Biochemist: The target is a bacterial DUF2442 domain-containing protein: MYLAIKDVKPLEDYTLLLKFENNEERIFDVKPYLEIGKFKELKDKNLFESVRVSFDSIEWANQLDLDPELLYEKSYNKSVKRNI

The starting nanobody, numbered sequentially along the chain, is: DVQLVESGGGLVNPGGSLRLSCAASGRTSSIAAMGWFRQAPGKEREFVVAILLLASGSDAVSLEGRFTISRDNAKNTVYLQINSLRPEDTAVYYCASIDSDGPSIRFRPENFDYWGQGTLVTVSS

In silico complex, binder last:
Amino acid sequence: MYLAIKDVKPLEDYTLLLKFENNEERIFDVKPYLEIGKFKELKDKNLFESVRVSFDSIEWANQLDLDPELLYEKSYNKSVKRNI
Amino acid sequence: DVQLVESGGGLVNPGGSLRLSCAASGRTSSIAAMGWFRQAPGKEREFVVAILLLASGSDAVSLEGRFTISRDNAKNTVYLQINSLRPEDTAVYYCASIDSDGPSIRFRPENFDYWGQGTLVTVSS
Repeated sequence: MYLAIKDVKPLEDYTLLLKFENNEERIFDVKPYLEIGKFKELKDKNLFESVRVSFDSIEWANQLDLDPELLYEKSYNKSVKRNI
Repeated sequence: DVQLVESGGGLVNPGGSLRLSCAASGRTSSIAAMGWFRQAPGKEREFVVAILLLASGSDAVSLEGRFTISRDNAKNTVYLQINSLRPEDTAVYYCASIDSDGPSIRFRPENFDYWGQGTLVTVSS
């Protein structure tokens, strides 16, 4: 069983704030994926900022989307601070 | 095009382990992800595990700890390690790949561009 995304907000440095259906808020870094095929187009900030919730996950205006389990497993909990 | 060839299937006892291999050939530089699906008799094809082939390294996504995916960079080969086998793991296991020029990285059968012919795993009851 997987968690669907219920809200997404684009942040700085190609990161996303994701809210999952269990109300967890997690940070997902898109930078590693900017080298994969059509995902290279997301380097355009206007396109990156077009991200929206679509069905159970997220989608950009050019129809790019990512698996919701990928989003959960590779994101970080928002409330956990990173050391510098 | 990409060709995928699975191997390593067979008959195993409950509680045992098995390692499946998937060798990729052809346009392997165009692969964004590789994964494993399985289909038991009378059931729909279901996702098992996938690995993303990123420029910075590989990222695995697994739904269940008994299933582990790994990659041999030199051989364009991924492996599925299945531990603690149960009779309900009996299925045909398929290797599949997502091409890098498509718009979706989703772990559903319709989002995978290339498929192997499958290898049968039978767990005795």

All structures and binding outcomes here are computed, not measured.

The first candidate carries P103T and I105W in the binder's CDR3. P103 packs on target L64, and I105 on target I36, F39 and L66. Is it predicted to bind more strongly or more weakly than the parent sequence?

Structural biologist: More weakly. T103 shifts toward target K38, while W105 keeps the same hydrophobic partners. Neither mutation can be blamed alone.

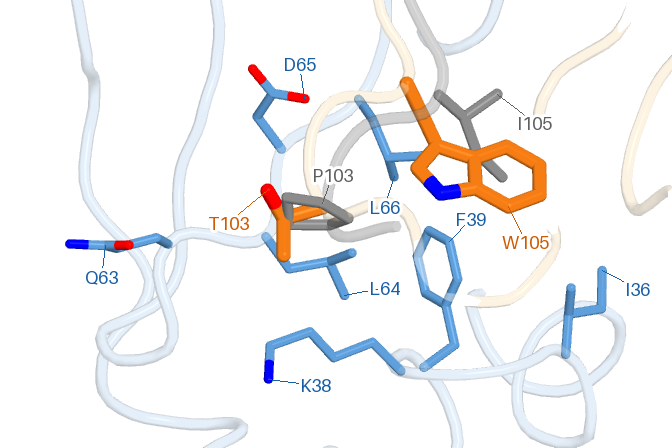
I105W and P103T near target I36, F39 and L64, with old side chains gray, new ones orange and target residues blue. These views use one predicted model apiece and draw its polar contacts as dashes; the text follows the consensus of the predictions, so the two can differ.

Biochemist: S100 grazes target G37 and K38. Would S100K with I105H tighten or loosen the modelled grip?

Structural biologist: Neither, likely, so the parent sequence stays. K100 packs on target G37. H105 loses target I36 but keeps F39 and L66, suggesting a ring is tolerated there.

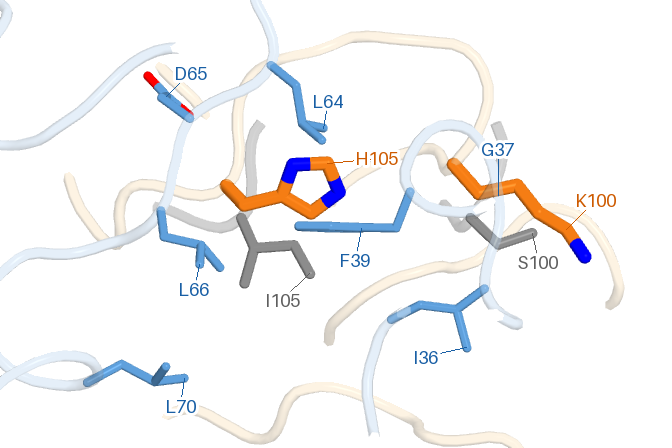
I105H and S100K near target G37, F39 and L66.

Biochemist: L53, in CDR2, has no steady contact, while R106 forms salt bridges with target D56 and D65. Is L53F with R106K a predicted improvement?

Structural biologist: Yes, and it becomes the parent sequence. F53 only brushes target I36. K106 keeps the salt bridges and adds packing on target L66 and D67, so the slimmer cation may fit this acidic strand better, though F53 could contribute.

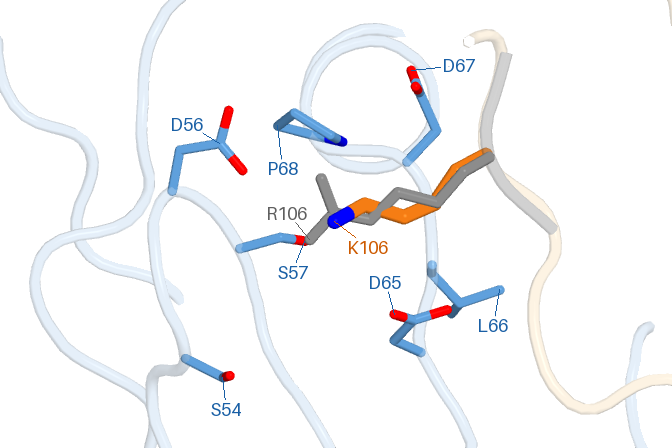
R106K near target D56, D65 and D67.

Biochemist: Now L52A, S104L and I105A. L52 packs on target Y33 and L70, S104 hydrogen-bonds to target D65, and I105 fills the hydrophobic patch. Stronger or weaker in the predictions?

Structural biologist: Far weaker, with no reliable pose. Stripping hydrophobic bulk and a hydroxyl together probably removes too much.

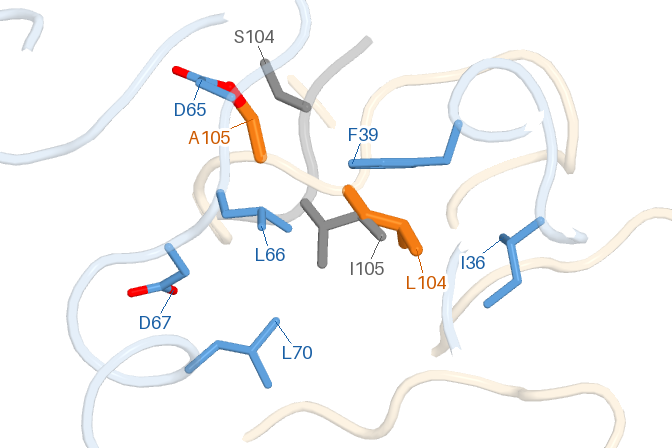
I105A and S104L near target F39, D65 and L66.

Biochemist: F53L and K106R restore the original residues, alongside S100A, where serine skims target I36, G37 and K38. Does the predicted hold tighten or loosen?

Structural biologist: It loosens. A100 gains a backbone hydrogen bond with target K38, but R106 loses the packing on target L66. That fits a preference for the F53 and K106 pair.

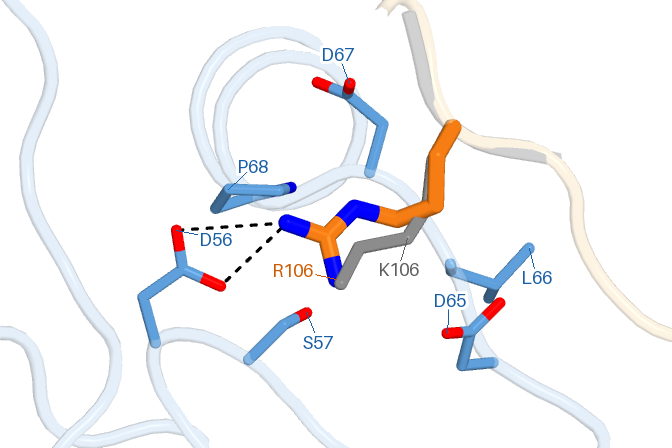
K106R near target D56, D65 and L66.

Biochemist: D101 just reaches target K38. Is D101S, with S104K and I105A at the D65 bond and hydrophobic patch, expected to improve things?

Structural biologist: No, it is a large step backward, without a credible pose. Again S104 and I105 change together, so their effects remain entangled.

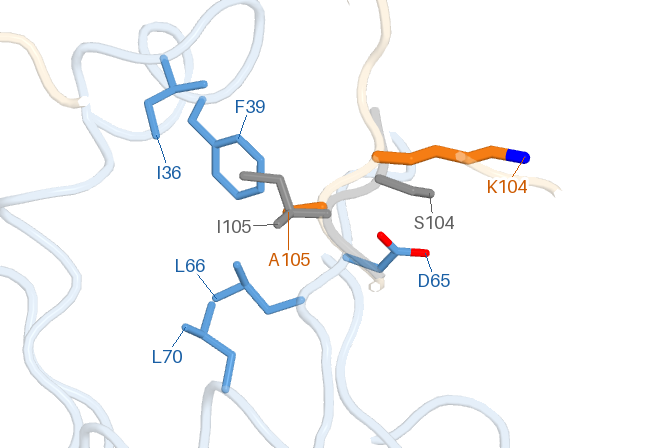
I105A and S104K near target F39, D65 and L66.

Biochemist: Take S104G, which removes the hydroxyl bonded to target D65, with A32S in CDR1, where alanine grazes target I36. A stronger or weaker predicted binder?

Structural biologist: A weaker one. S32 still grazes that residue, but G104 loses the hydrogen bond, and the neighbouring I105 slips off target L66. Serine probably helps hold the loop in place.

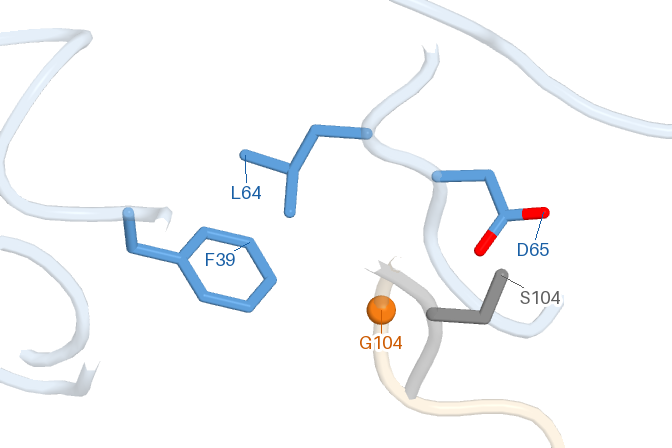
S104G near target F39, L64 and D65.

Biochemist: F107 packs on target D67 and L70. What would F107H do to the computed grip, with I105R at the hydrophobic patch and K106R at the salt bridges?

Structural biologist: Loosen it greatly, leaving no trustworthy pose. Burying arginine's charge among nonpolar side chains is a plausible cause.

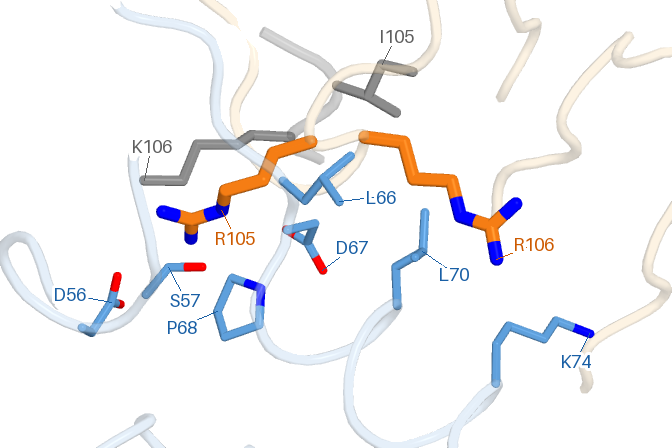
I105R and K106R overlaid on the parent's pose, near target D56, L66 and D67.

Biochemist: Neither I98 nor D99 steadily touches the target. Is I98R with D99E predicted to improve on the parent sequence?

Structural biologist: No, it is much worse. The new residues make no steady contact either, though K106 loses its salt bridge to target D56. Any effect is probably indirect, through the shape of CDR3.

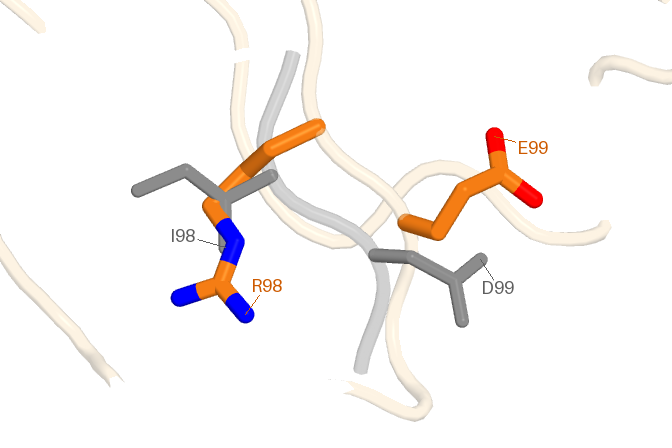
I98R and D99E, with no target residue close enough to draw.

Biochemist: Consider S100T at the interface's edge and I105E against target I36, F39 and L66. Is the modelled binding stronger or weaker?

Structural biologist: Much weaker, and no convincing pose emerges. A carboxylate likely suits neither that greasy patch nor the nearby target D65 and D67.

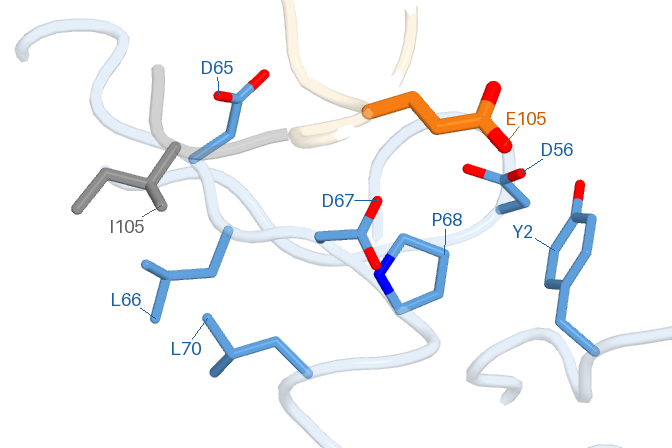
I105E overlaid on the parent's pose, near target D65, L66 and D67.

Biochemist: P103 rests on target L64, and R108 bonds to target Y2 and D56. Should P103Y with R108V tighten or loosen the predicted hold?

Structural biologist: Loosen it. Y103 adds packing on target K38, but V108 makes no steady contact. The lost salt bridge and hydrogen bond may outweigh that gain.

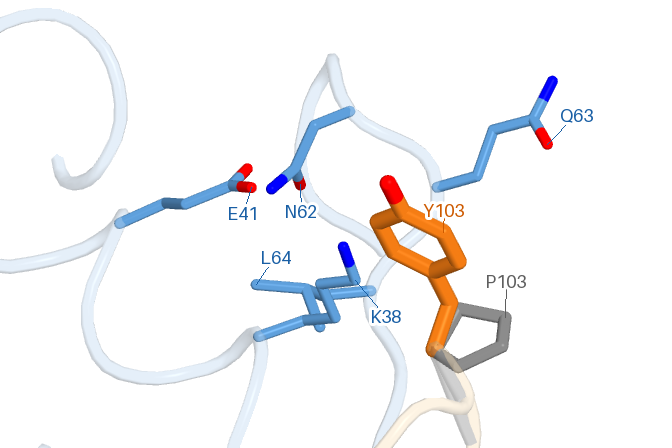
P103Y near target K38, Q63 and L64.

Biochemist: What about I98R, away from the target, with I105W in the hydrophobic patch? A computed improvement?

Structural biologist: Yes, and both are carried forward. R98 still has no steady contact, while W105 covers target I36, F39 and L66, perhaps more fully than isoleucine. Each appeared in a weaker candidate, which casts suspicion on their earlier companions, D99E and P103T.

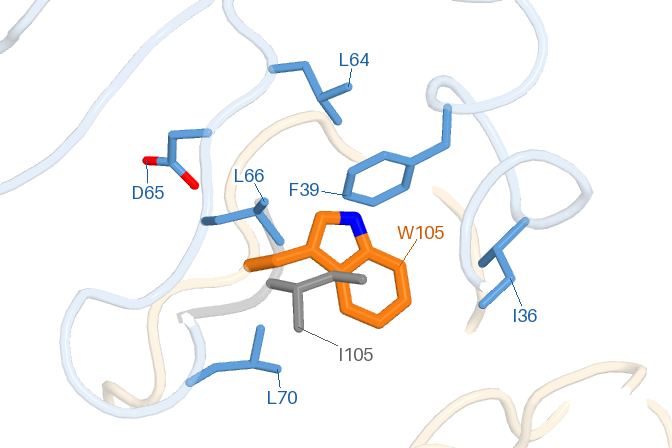
I105W near target I36, F39 and L66.

Biochemist: In CDR2, F53 brushes target I36, L54 packs on target Y33 and I36, and S56 grazes target P32. Are F53M, L54I and S56F predicted to strengthen or weaken binding?

Structural biologist: Weaken it considerably. I54 trades target I36 for P32, M53 stays marginal, and F56 finds no steady partner. Leucine's shape may matter, but it isn't tested alone.

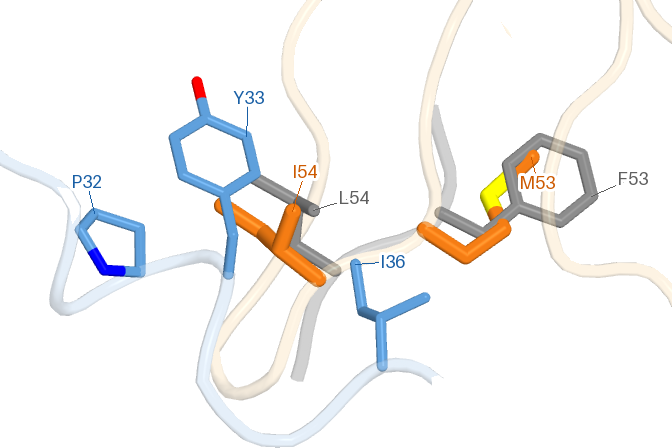
L54I and F53M near target P32, Y33 and I36.

Biochemist: F53 and G102 only skim target I36 and K38, respectively. Would F53W with G102S tighten or loosen the modelled grip?

Structural biologist: Loosen it. W53 stays peripheral and S102 has no steady contact. These small contact changes don't explain the result.

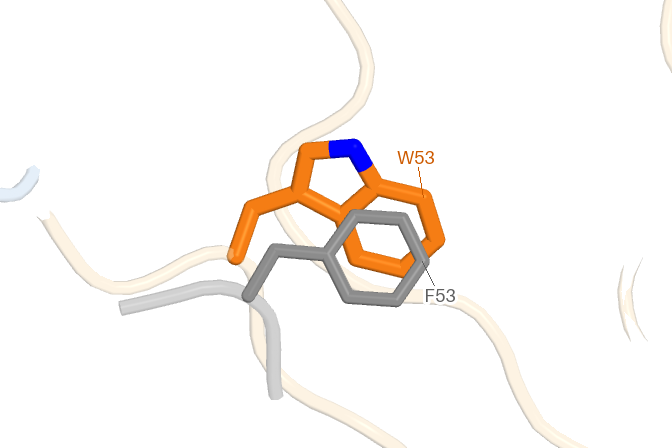
F53W, with no target residue close enough to draw.

Biochemist: L54F and F107W enlarge residues lying on target Y33 and I36, and on target D67 and L70. Is that a predicted step forward?

Structural biologist: No, a long step back, with no dependable pose. One or both sites may lack room for the extra bulk.

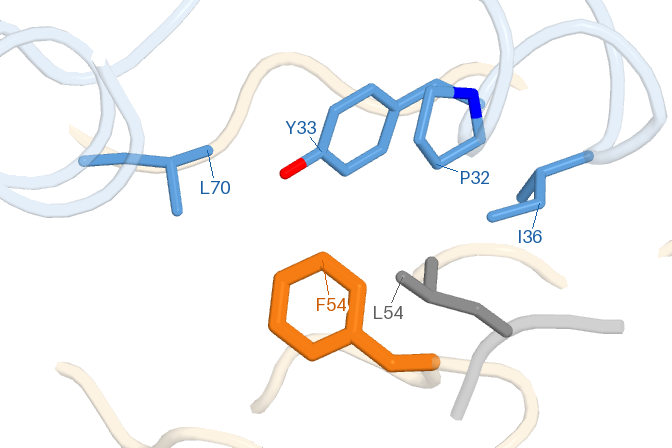
L54F near target P32, Y33 and I36.

Biochemist: D59 hydrogen-bonds to target Y33 and packs on target K74, S100 is peripheral, and W105 fills the patch. Do D59G, S100R and W105F give stronger or weaker computed binding?

Structural biologist: Far weaker. G59 hardly reaches target K74, R100 stays peripheral, and F105 loses target L66 and the backbone bond to D67. Thinner packing in both loops may be responsible.

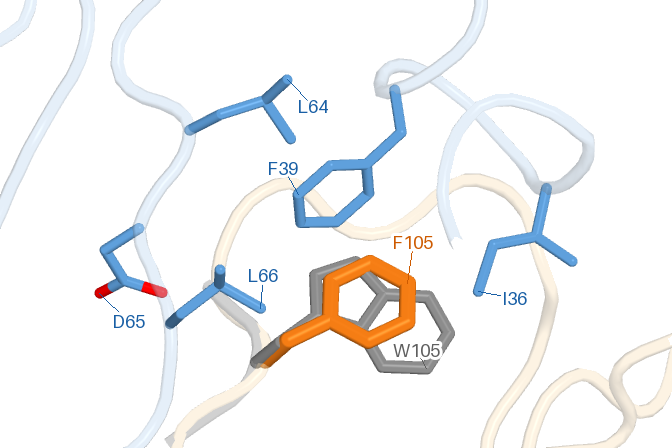
W105F near target I36, F39 and L66.

Biochemist: With D59 and S100 placed as before, P103 now packs on target K38 and Q63. Would D59P, S100T and P103D tighten or loosen the predicted hold?

Structural biologist: Tighten it, giving a new parent sequence. D103 forms a salt bridge with target K38 and keeps the backbone bond to target D65. T100 packs on target I36, P59 stays on target K74, and R108 regains its bridge to target D56. Charge pairing is a plausible reason, though the mutations share the credit.

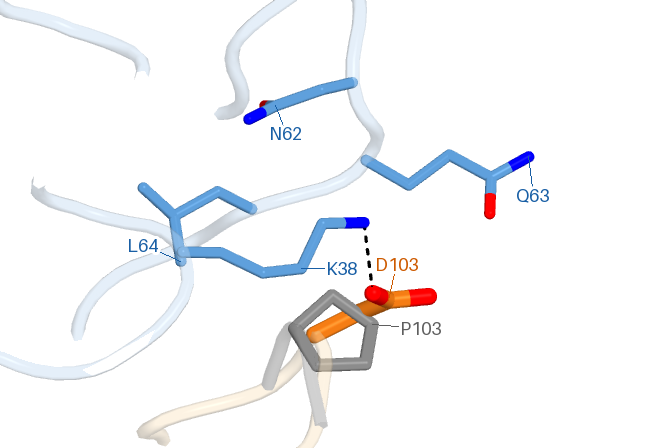
P103D near target K38, Q63 and L64.

Biochemist: L54 now packs on target P32, Y33 and I36, and P59 on target K74. Is L54R with P59V expected to be an improvement?

Structural biologist: No, it is far worse, and the pose becomes uncertain. Arginine probably fits that nonpolar surface poorly.

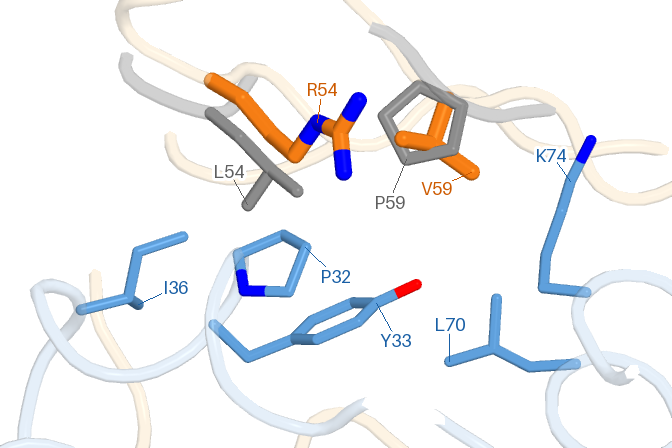
L54R and P59V overlaid on the parent's pose, near target Y33, I36 and K74.

Biochemist: L52 packs on target Y33, S104 bonds to target D65, and F107 lies on target D67 and L70. Do L52A, S104T and F107I make a stronger or weaker predicted binder?

Structural biologist: A much weaker one, lacking a reliable pose. Several established contacts are altered at once, so the cause is unresolved.

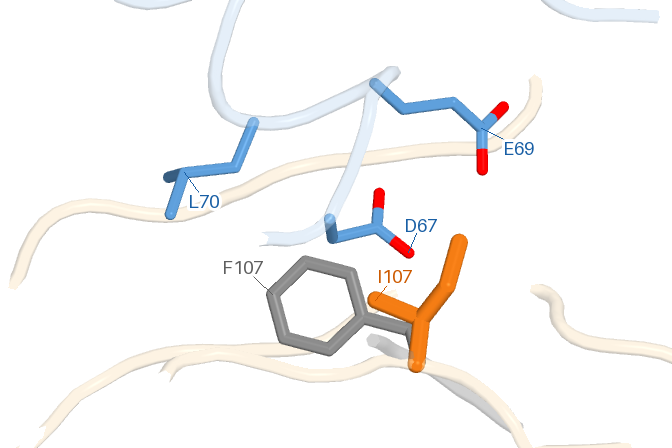
F107I overlaid on the parent's pose, near target D67, E69 and L70.

Biochemist: Which design comes out best overall?

Structural biologist: The one carrying L53F, D59P, I98R, S100T, P103D, I105W and R106K, predicted to bind far better than the start, with a confident interface: DVQLVESGGGLVNPGGSLRLSCAASGRTSSIAAMGWFRQAPGKEREFVVAILFLASGSPAVSLEGRFTISRDNAKNTVYLQINSLRPEDTAVYYCASRDTDGDSWKFRPENFDYWGQGTLVTVSS

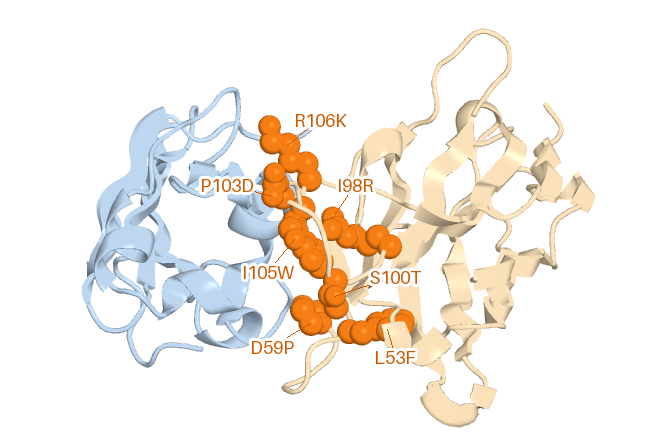
The final complex, with the target pale blue, the binder pale orange and changed side chains as orange spheres.

Biochemist: So what does this target want from a binder?

Structural biologist: The predictions favor a CDR3 that makes backbone hydrogen bonds along the target strand at D65 and D67, with a large hydrophobic residue at binder position 105, tryptophan in the best design, covering target I36, F39 and L66. Around it they favor complementary charges, with D103 facing target K38 and K106 and R108 facing target D56. They also favor keeping S104 for its bond to target D65 and F107 against target L70.

In CDR2, they favor leucines at 52 and 54 against the target helix around Y33, while P59 and the framework's A60 and V61 meet the helix running from E69 to K74.

They disfavor alanine or a charge at 105, replacing S104, and resizing or charging 52, 54 and 107. Those mutations all come in combinations, so each individual preference remains an inference.